# Editing a minibinder against a probable Fe(2+)-trafficking protein

The target was a probable Fe(2+)-trafficking protein from Pseudomonadota.

Target sequence: MSRTVFCRKHQQELEGLERPPFPGPAGEDVFNNISRQAWDEWTAHQTRLINEKRLNTMDKEARKYLTEQRTKFLSGDDYDKAEGYVPEKN

Starting binder sequence: DNFFSFDFFVDDLTEEEISEYLEEVLEGFEDLYLLIQFLEIASDEYVRKYANFILEILDEVEELLEALGIEEDKEYVEMFRSQLEEILERVNQ

Here is the predicted structure of the unmutated complex.
């Protein structure tokens, strides 16, 4: 089953997620406003951040950092391109 | 390490304290999602080291949700537990 949302990141109607990835306001925001494509792009970027910075995800500060980076990434605001390669979108 | 920073004496809590724990639980779901997502790609050694600890956290969350009477979010506990058990099965083959 697929649904569409107006993706905040890509500014167009795209396939959305089947359900919020987790409960709560942040998960609902993703469900309603972020496409599956943008969520997958964030997931790949998150993996790069974890590897490049050697983050221990069991560390609360590391998780806080990743959550902050997620917000910036998905908002369409460009933030820290210097920490990793981010291909320009078409 | 204690993933949540609260005590499970729910019967002694005021409504304000319950609300604070609910906010912490919801934030904890966000963290659990991240932890499980990482276990999907982590080494077998890392999975064996931490997956059972994360399962214990899920049990604590479920107990809290039952005490607070929150039915909707229990579905996420079941989904996350199922994912962890699949990851453990993969590693133990």
């Amino acid at each position: 089953m697929s649904r569409t949302v107006f993706c905040r990141k890509h500014q167009q109607e795209l396939e959305g997620l089947e359900r919020p990835p987790f409960p709560g306001p942040a998960g609902e925001d993703v469900f309603n406003n972020i496409s599956r494509q943008a969520w997958d792009e964030w997931t790949a970027h998150q993996t790069r951040l974890i590897n490049e910075k050697r983050l221990n995800t069991m560390d609360k500060e590391a998780r806080k950092y990743l959550t902050e980076q997620r917000t910036k990434f998905l908002s369409g605001d460009d933030y820290d391109k210097a920490e990793g390669y981010v291909p320009e979108k078409n | 390490d204690n993933f949540f920073s609260f005590d499970f004496f729910v019967d002694d809590l005021t409504e304000e304290e319950i609300s604070e724990y609910l906010e912490e639980v919801l934030e904890g779901f966000e963290d659990l999602y991240l932890l499980i997502q990482f276990l999907e790609i982590a080494s077998d050694e890392y999975v064996r080291k931490y997956a059972n600890f994360i399962l214990e956290i899920l049990d604590e969350v479920e107990e809290l949700l039952e005490a607070l009477g929150i039915e909707e979010d229990k579905e996420y506990v079941e989904m996350f537990r199922s994912q962890l058990e699949e990851i453990l099965e993969r590693v133990n083959q």

All structures and binding outcomes described here were predicted by computer, not measured.

## Round 1: L34Y

L34Y, in the binder's first helix, was predicted to destabilize the complex. The leucine lay against target Q46, R63 and L66. Tyrosine kept those contacts and added hydrogen bonds to target T57, T67 and R70, but binder Y33, Q37 and Y76 lost theirs. The larger side chain may have shifted the binder at the expense of existing interactions. The starting design remained the incumbent, the best design so far.

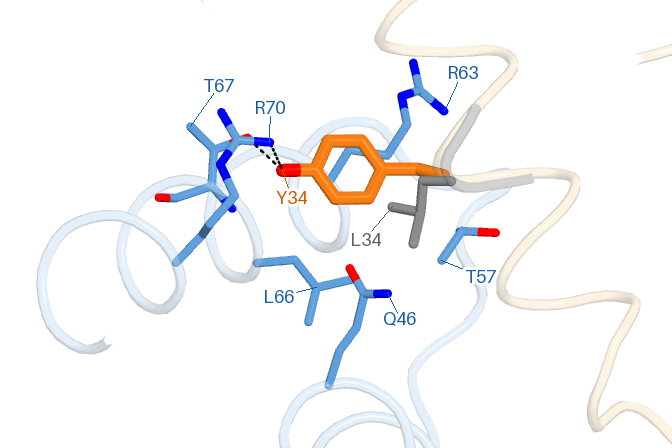
Binder edit L34Y with target Q46, T57, R63, L66, T67 and R70, showing the old side chain in gray, the new one in orange and target residues in blue. Only one of the repeated predictions is pictured each time, with dashes for its possible hydrogen bonds; the text counts only contacts that most of the models share.

## Round 2: Y50R

Y50R, in the second helix, was expected neither to help nor to hurt. Tyrosine had touched target M58, whereas arginine found no lasting partner. Elsewhere, binder E75 gained a salt bridge to target R19 and binder Q37 lost its hydrogen bond to target Q46. These changes may have balanced out, and the incumbent stood.

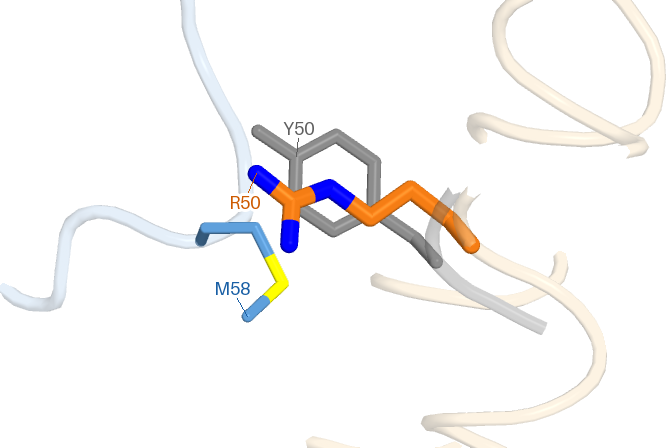
Binder edit Y50R beside target M58.

## Round 3: Y76L

Y76L, in the third helix, was predicted to destabilize the complex severely and was discarded. Tyrosine had rested against target loop residues P20, F22 and P23 and hydrogen-bonded to the P20 backbone. With leucine, the binder could not be placed reliably. Aromatic faces pair well with proline rings, and leucine probably made a poor substitute for that flat surface.

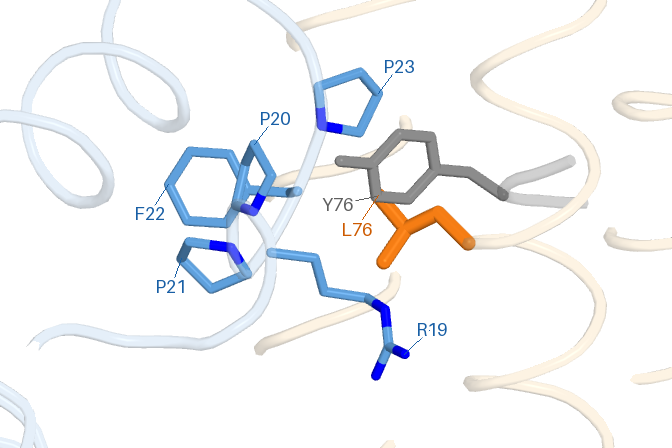
Binder edit Y76L with the target loop from R19 to P23.

## Round 4: F29S

F29S, in the first helix, was expected to hurt badly, so the incumbent stayed. Phenylalanine had covered target P23, and the serine variant had no dependable binding arrangement. A small polar side chain presumably could not supply the nonpolar surface that this proline needed.

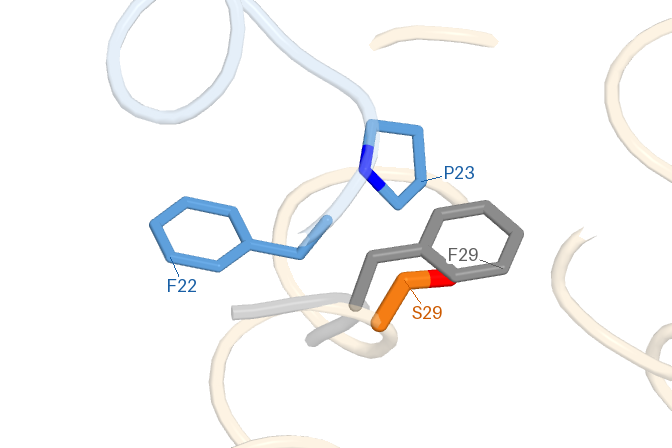
Binder edit F29S near target F22 and P23.

## Round 5: F80L

A large destabilization of the complex was predicted for F80L, in the third helix, and it was dropped. Phenylalanine had only grazed target P21 and F22. Leucine made no persistent contact, and binder Q37 lost its bond to target Q46. These small changes did not explain so large a cost, though the ring may have supported neighboring binder side chains.

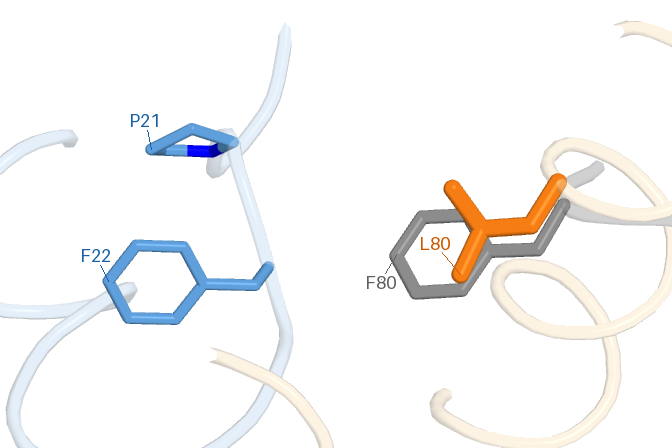
Binder edit F80L near target P21 and F22.

## Round 6: L35V

L35V, in the first helix, left predicted stability about the same and was not adopted. The shorter valine retained leucine's contacts with target T57 and M58 but no longer reached R63, while binder I54 came against target M58. This patch appeared to tolerate a smaller hydrophobic residue.

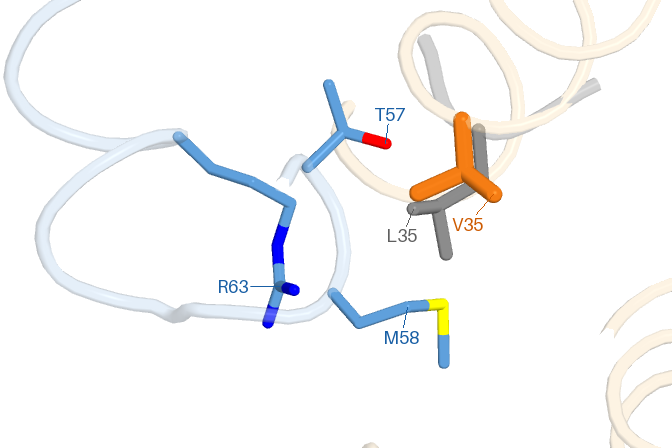
Binder edit L35V with target T57, M58 and R63.

## Round 7: E30V

Little change in binding was expected from E30V, also in the first helix. Valine preserved the contact with target F22 but could not form glutamate's salt bridge to target R70. Binder M79 also lost touch with target R19. The salt bridge seemed dispensable, perhaps because pairing charges means giving up favorable interactions with water. The incumbent kept E30.

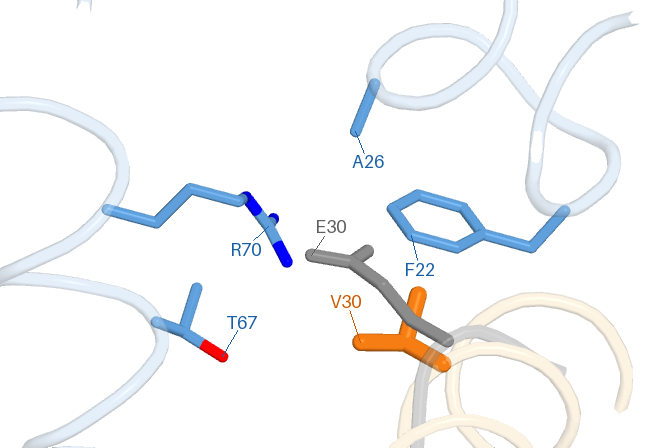
Binder edit E30V with target F22, A26, T67 and R70.

## Round 8: F29Y

F29Y was expected to hurt and was set aside. Tyrosine met target P23 just as phenylalanine had, but binder L34 lost contact with target L66. The added hydroxyl may have been awkward in a snug, nonpolar site, even with the ring preserved.

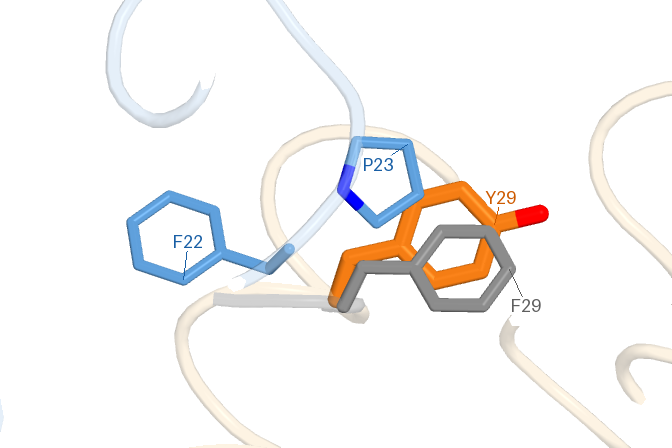
Binder edit F29Y beside target F22 and P23.

## Round 9: Y50L

The complex was predicted to be destabilized by Y50L, leaving the incumbent in place. Leucine still touched target M58, and binder I41 gained contact with target I50. However, binder L26 separated from target P23, and binder Y33 and Q37 lost their hydrogen bonds. Since arginine had been tolerated without touching M58, the cost probably came from these wider shifts.

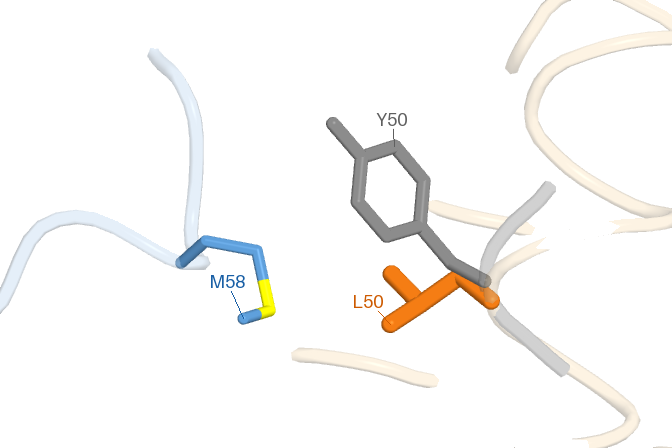
Binder edit Y50L beside target M58.

## Round 10: Y76I

Y76I was predicted to destabilize the complex and was not kept. Isoleucine held on to target F22 and P23 but lost both the packing and the hydrogen bond at P20. Binder E75 gained a salt bridge to target R19, while binder Q37 lost its bond to target Q46. As with leucine, an aliphatic chain seemed to cover this loop less well than a ring, although the contacts did not show why isoleucine cost less.

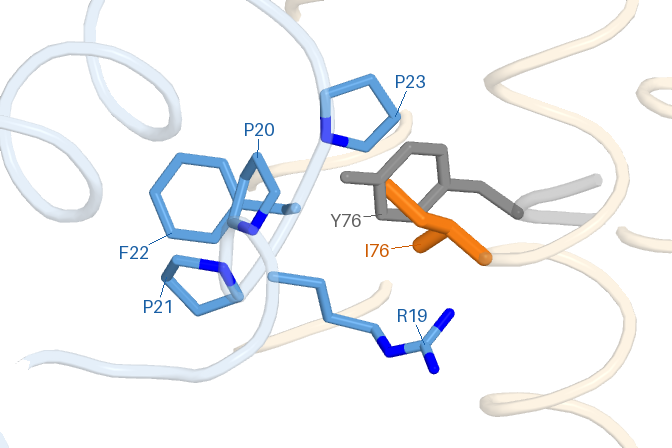
Binder edit Y76I with target R19, P20, P21, F22 and P23.

## Round 11: Q37H

Q37H, in the first helix, was predicted to stabilize the complex and became the incumbent. Glutamine had hydrogen-bonded to target Q46, whereas histidine showed no consistent contact, and binder L35 lost touch with target M58. The contacts therefore did not explain the gain. A compact, less flexible polar side chain may simply have fitted better beside this target helix.

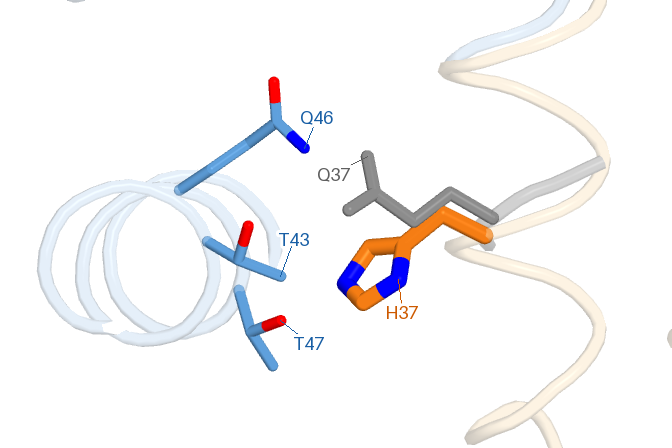
Binder edit Q37H near target T43, Q46 and T47.

## Round 12: F29Y

Made on the incumbent carrying H37, F29Y was again expected to hurt and was dropped. The ring stayed against target P23, but this time binder L26 lost contact with target G24. A penalty in both backgrounds strengthened the inference that the hydroxyl was unwelcome.

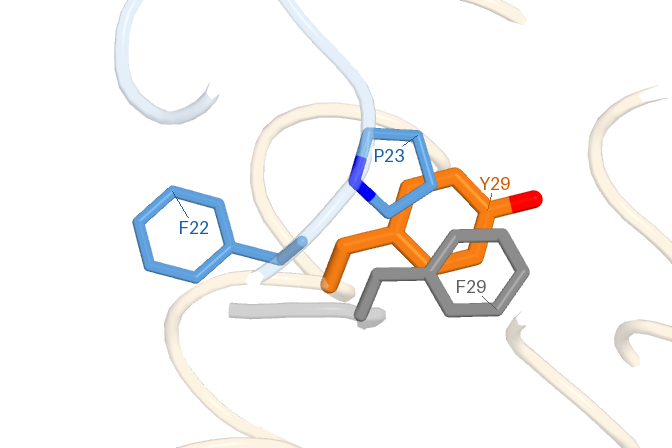
Binder edit F29Y with target F22 and P23.

## Round 13: H37R

H37R was predicted to destabilize the complex, so histidine stayed. Neither side chain held a regular target contact. Binder L35 regained target M58, but binder Y46 lost a hydrogen bond to target T57. The cause was unclear, though a long, charged side chain with no partner may have suited this position poorly.

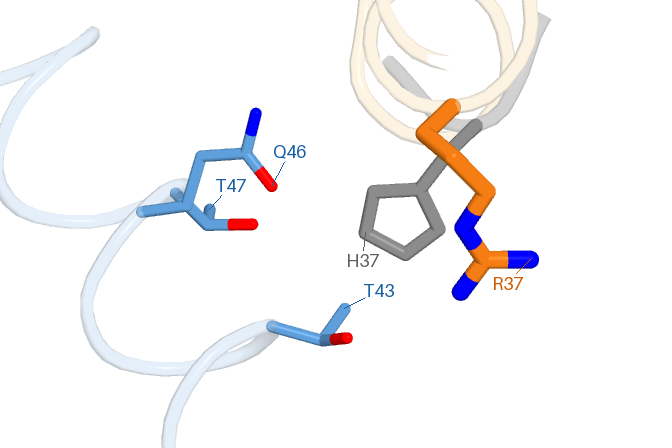
Binder edit H37R near target T43, Q46 and T47.

## Round 14: D73R

D73R, in the third helix, was expected to hurt and was not carried forward. Both residues touched target P23, and binder L35 regained target M58, so no lost contact accounted for the result. Reversing the charge may have been unfavorable near a target surface that included R19 and R70.

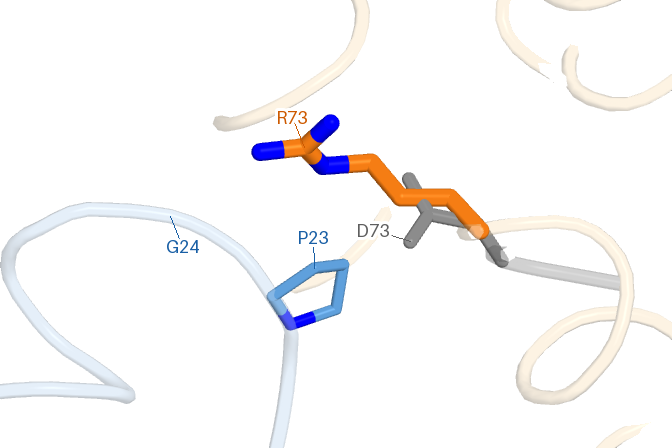
Binder edit D73R beside target P23 and G24.

## Round 15: Y33S

For Y33S, in the first helix, the prediction was a severely destabilized complex, and the incumbent stood. Tyrosine had nestled against target P21, F22 and W39 and hydrogen-bonded to W39. With serine, no trustworthy placement emerged. Serine retained a hydroxyl but probably lacked the reach and bulk to engage this cluster of rings.

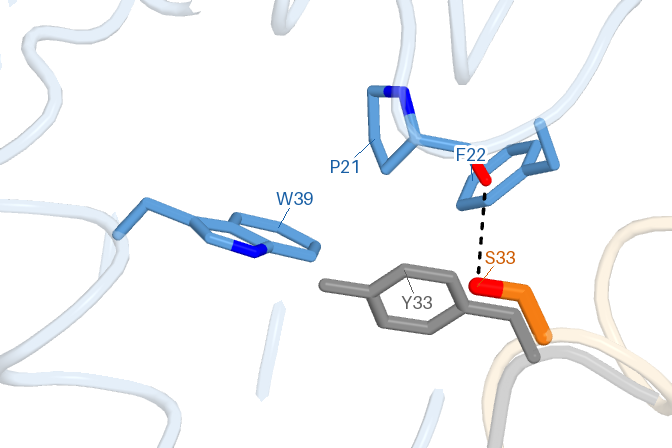
Binder edit Y33S with target P21, F22 and W39.

## Round 16: F29H

F29H was expected to hurt greatly and was discarded. Where phenylalanine had sat against target P23, histidine left the modelled arrangement uncertain. Together with serine and tyrosine, this suggested that aromatic character alone was insufficient: the site favored a large ring without polar groups.

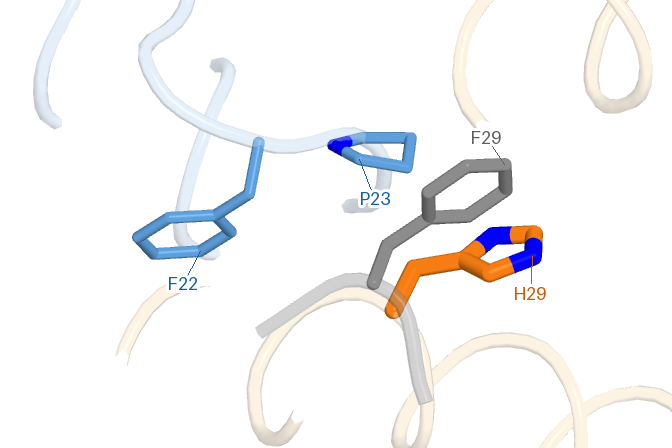
Binder edit F29H near target F22 and P23.

## Round 17: F38R

F38R, in the first helix, was expected to help and joined H37 in the new incumbent. Phenylalanine had touched target I50 and T57. Arginine kept only I50, and binder Y46 lost its hydrogen bond to target T57, so the contacts left the gain unexplained. Arginine's hydrocarbon stem may have covered I50 while its charged tip stayed in water.

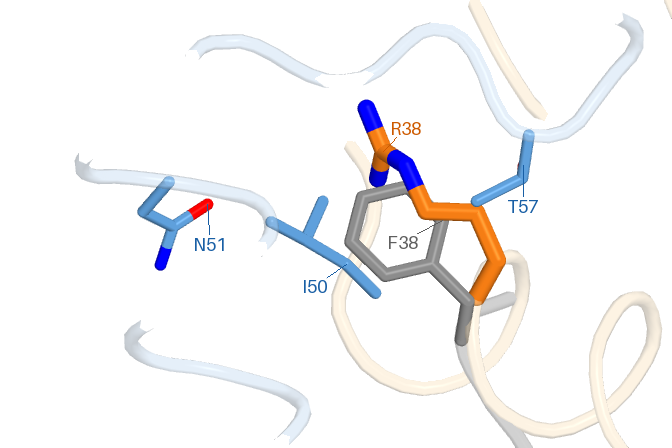
Binder edit F38R with target I50, N51 and T57.

## Round 18: Y76F

Y76F was predicted to leave the complex about as stable, and the incumbent kept its tyrosine. Phenylalanine preserved the contacts with target P20, F22 and P23 without the hydrogen bond to the P20 backbone, while binder R38 lost touch with target I50. Set beside the leucine and isoleucine results, this implied that the ring mattered more than its hydroxyl.

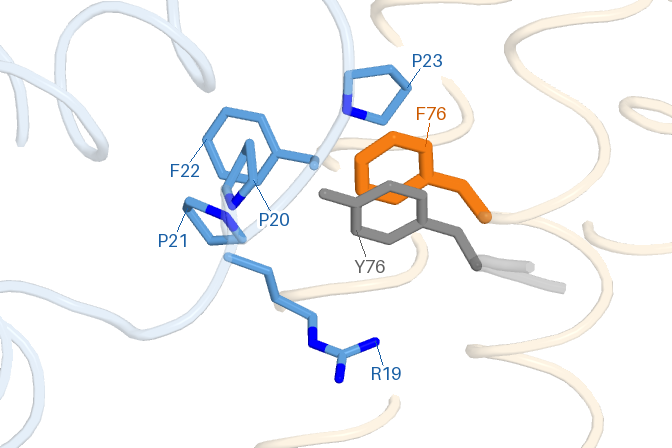
Binder edit Y76F with the target loop from R19 to P23.

## The resulting design

The best design carried Q37H and F38R. It was predicted to bind far better than the starting design, with a confidently modelled interface.

Final binder sequence: DNFFSFDFFVDDLTEEEISEYLEEVLEGFEDLYLLIHRLEIASDEYVRKYANFILEILDEVEELLEALGIEEDKEYVEMFRSQLEEILERVNQ

In this model, binder H37 hydrogen-bonded to target T47, an interaction not seen when the edit was introduced. Binder R38 lay against target I50, and binder E27 formed a salt bridge with target K60.

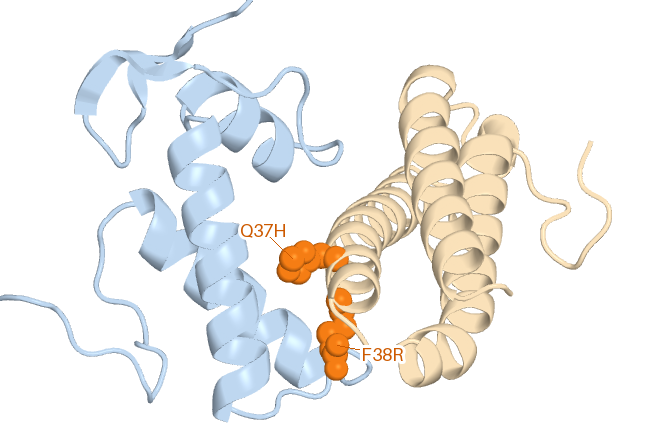
The whole final complex, with the target in pale blue, the binder in pale orange and the side chains changed by Q37H and F38R as orange spheres.

## What this target wants from a binder

Above all, the predictions favored aromatic side chains around the target's proline-rich loop, P20 to P23, and the nearby W39. That meant phenylalanine at binder position 29, tyrosine at 33, and tyrosine or phenylalanine at 76. Binder F80 also mattered despite its marginal contact. Small polar or aliphatic replacements were costly wherever they were tried in this group, and even an added hydroxyl was disfavored at 29.

Along the target's helices, the predictions preferred leucine to tyrosine at binder position 34, histidine to glutamine or arginine at 37, and arginine to phenylalanine at 38. They tolerated valine at 30 and 35 and arginine at 50, but argued against leucine at 50 and arginine at 73. Overall, they favored preserving the aromatic fit around the loop over adding hydrogen bonds that disturbed the rest of the interface.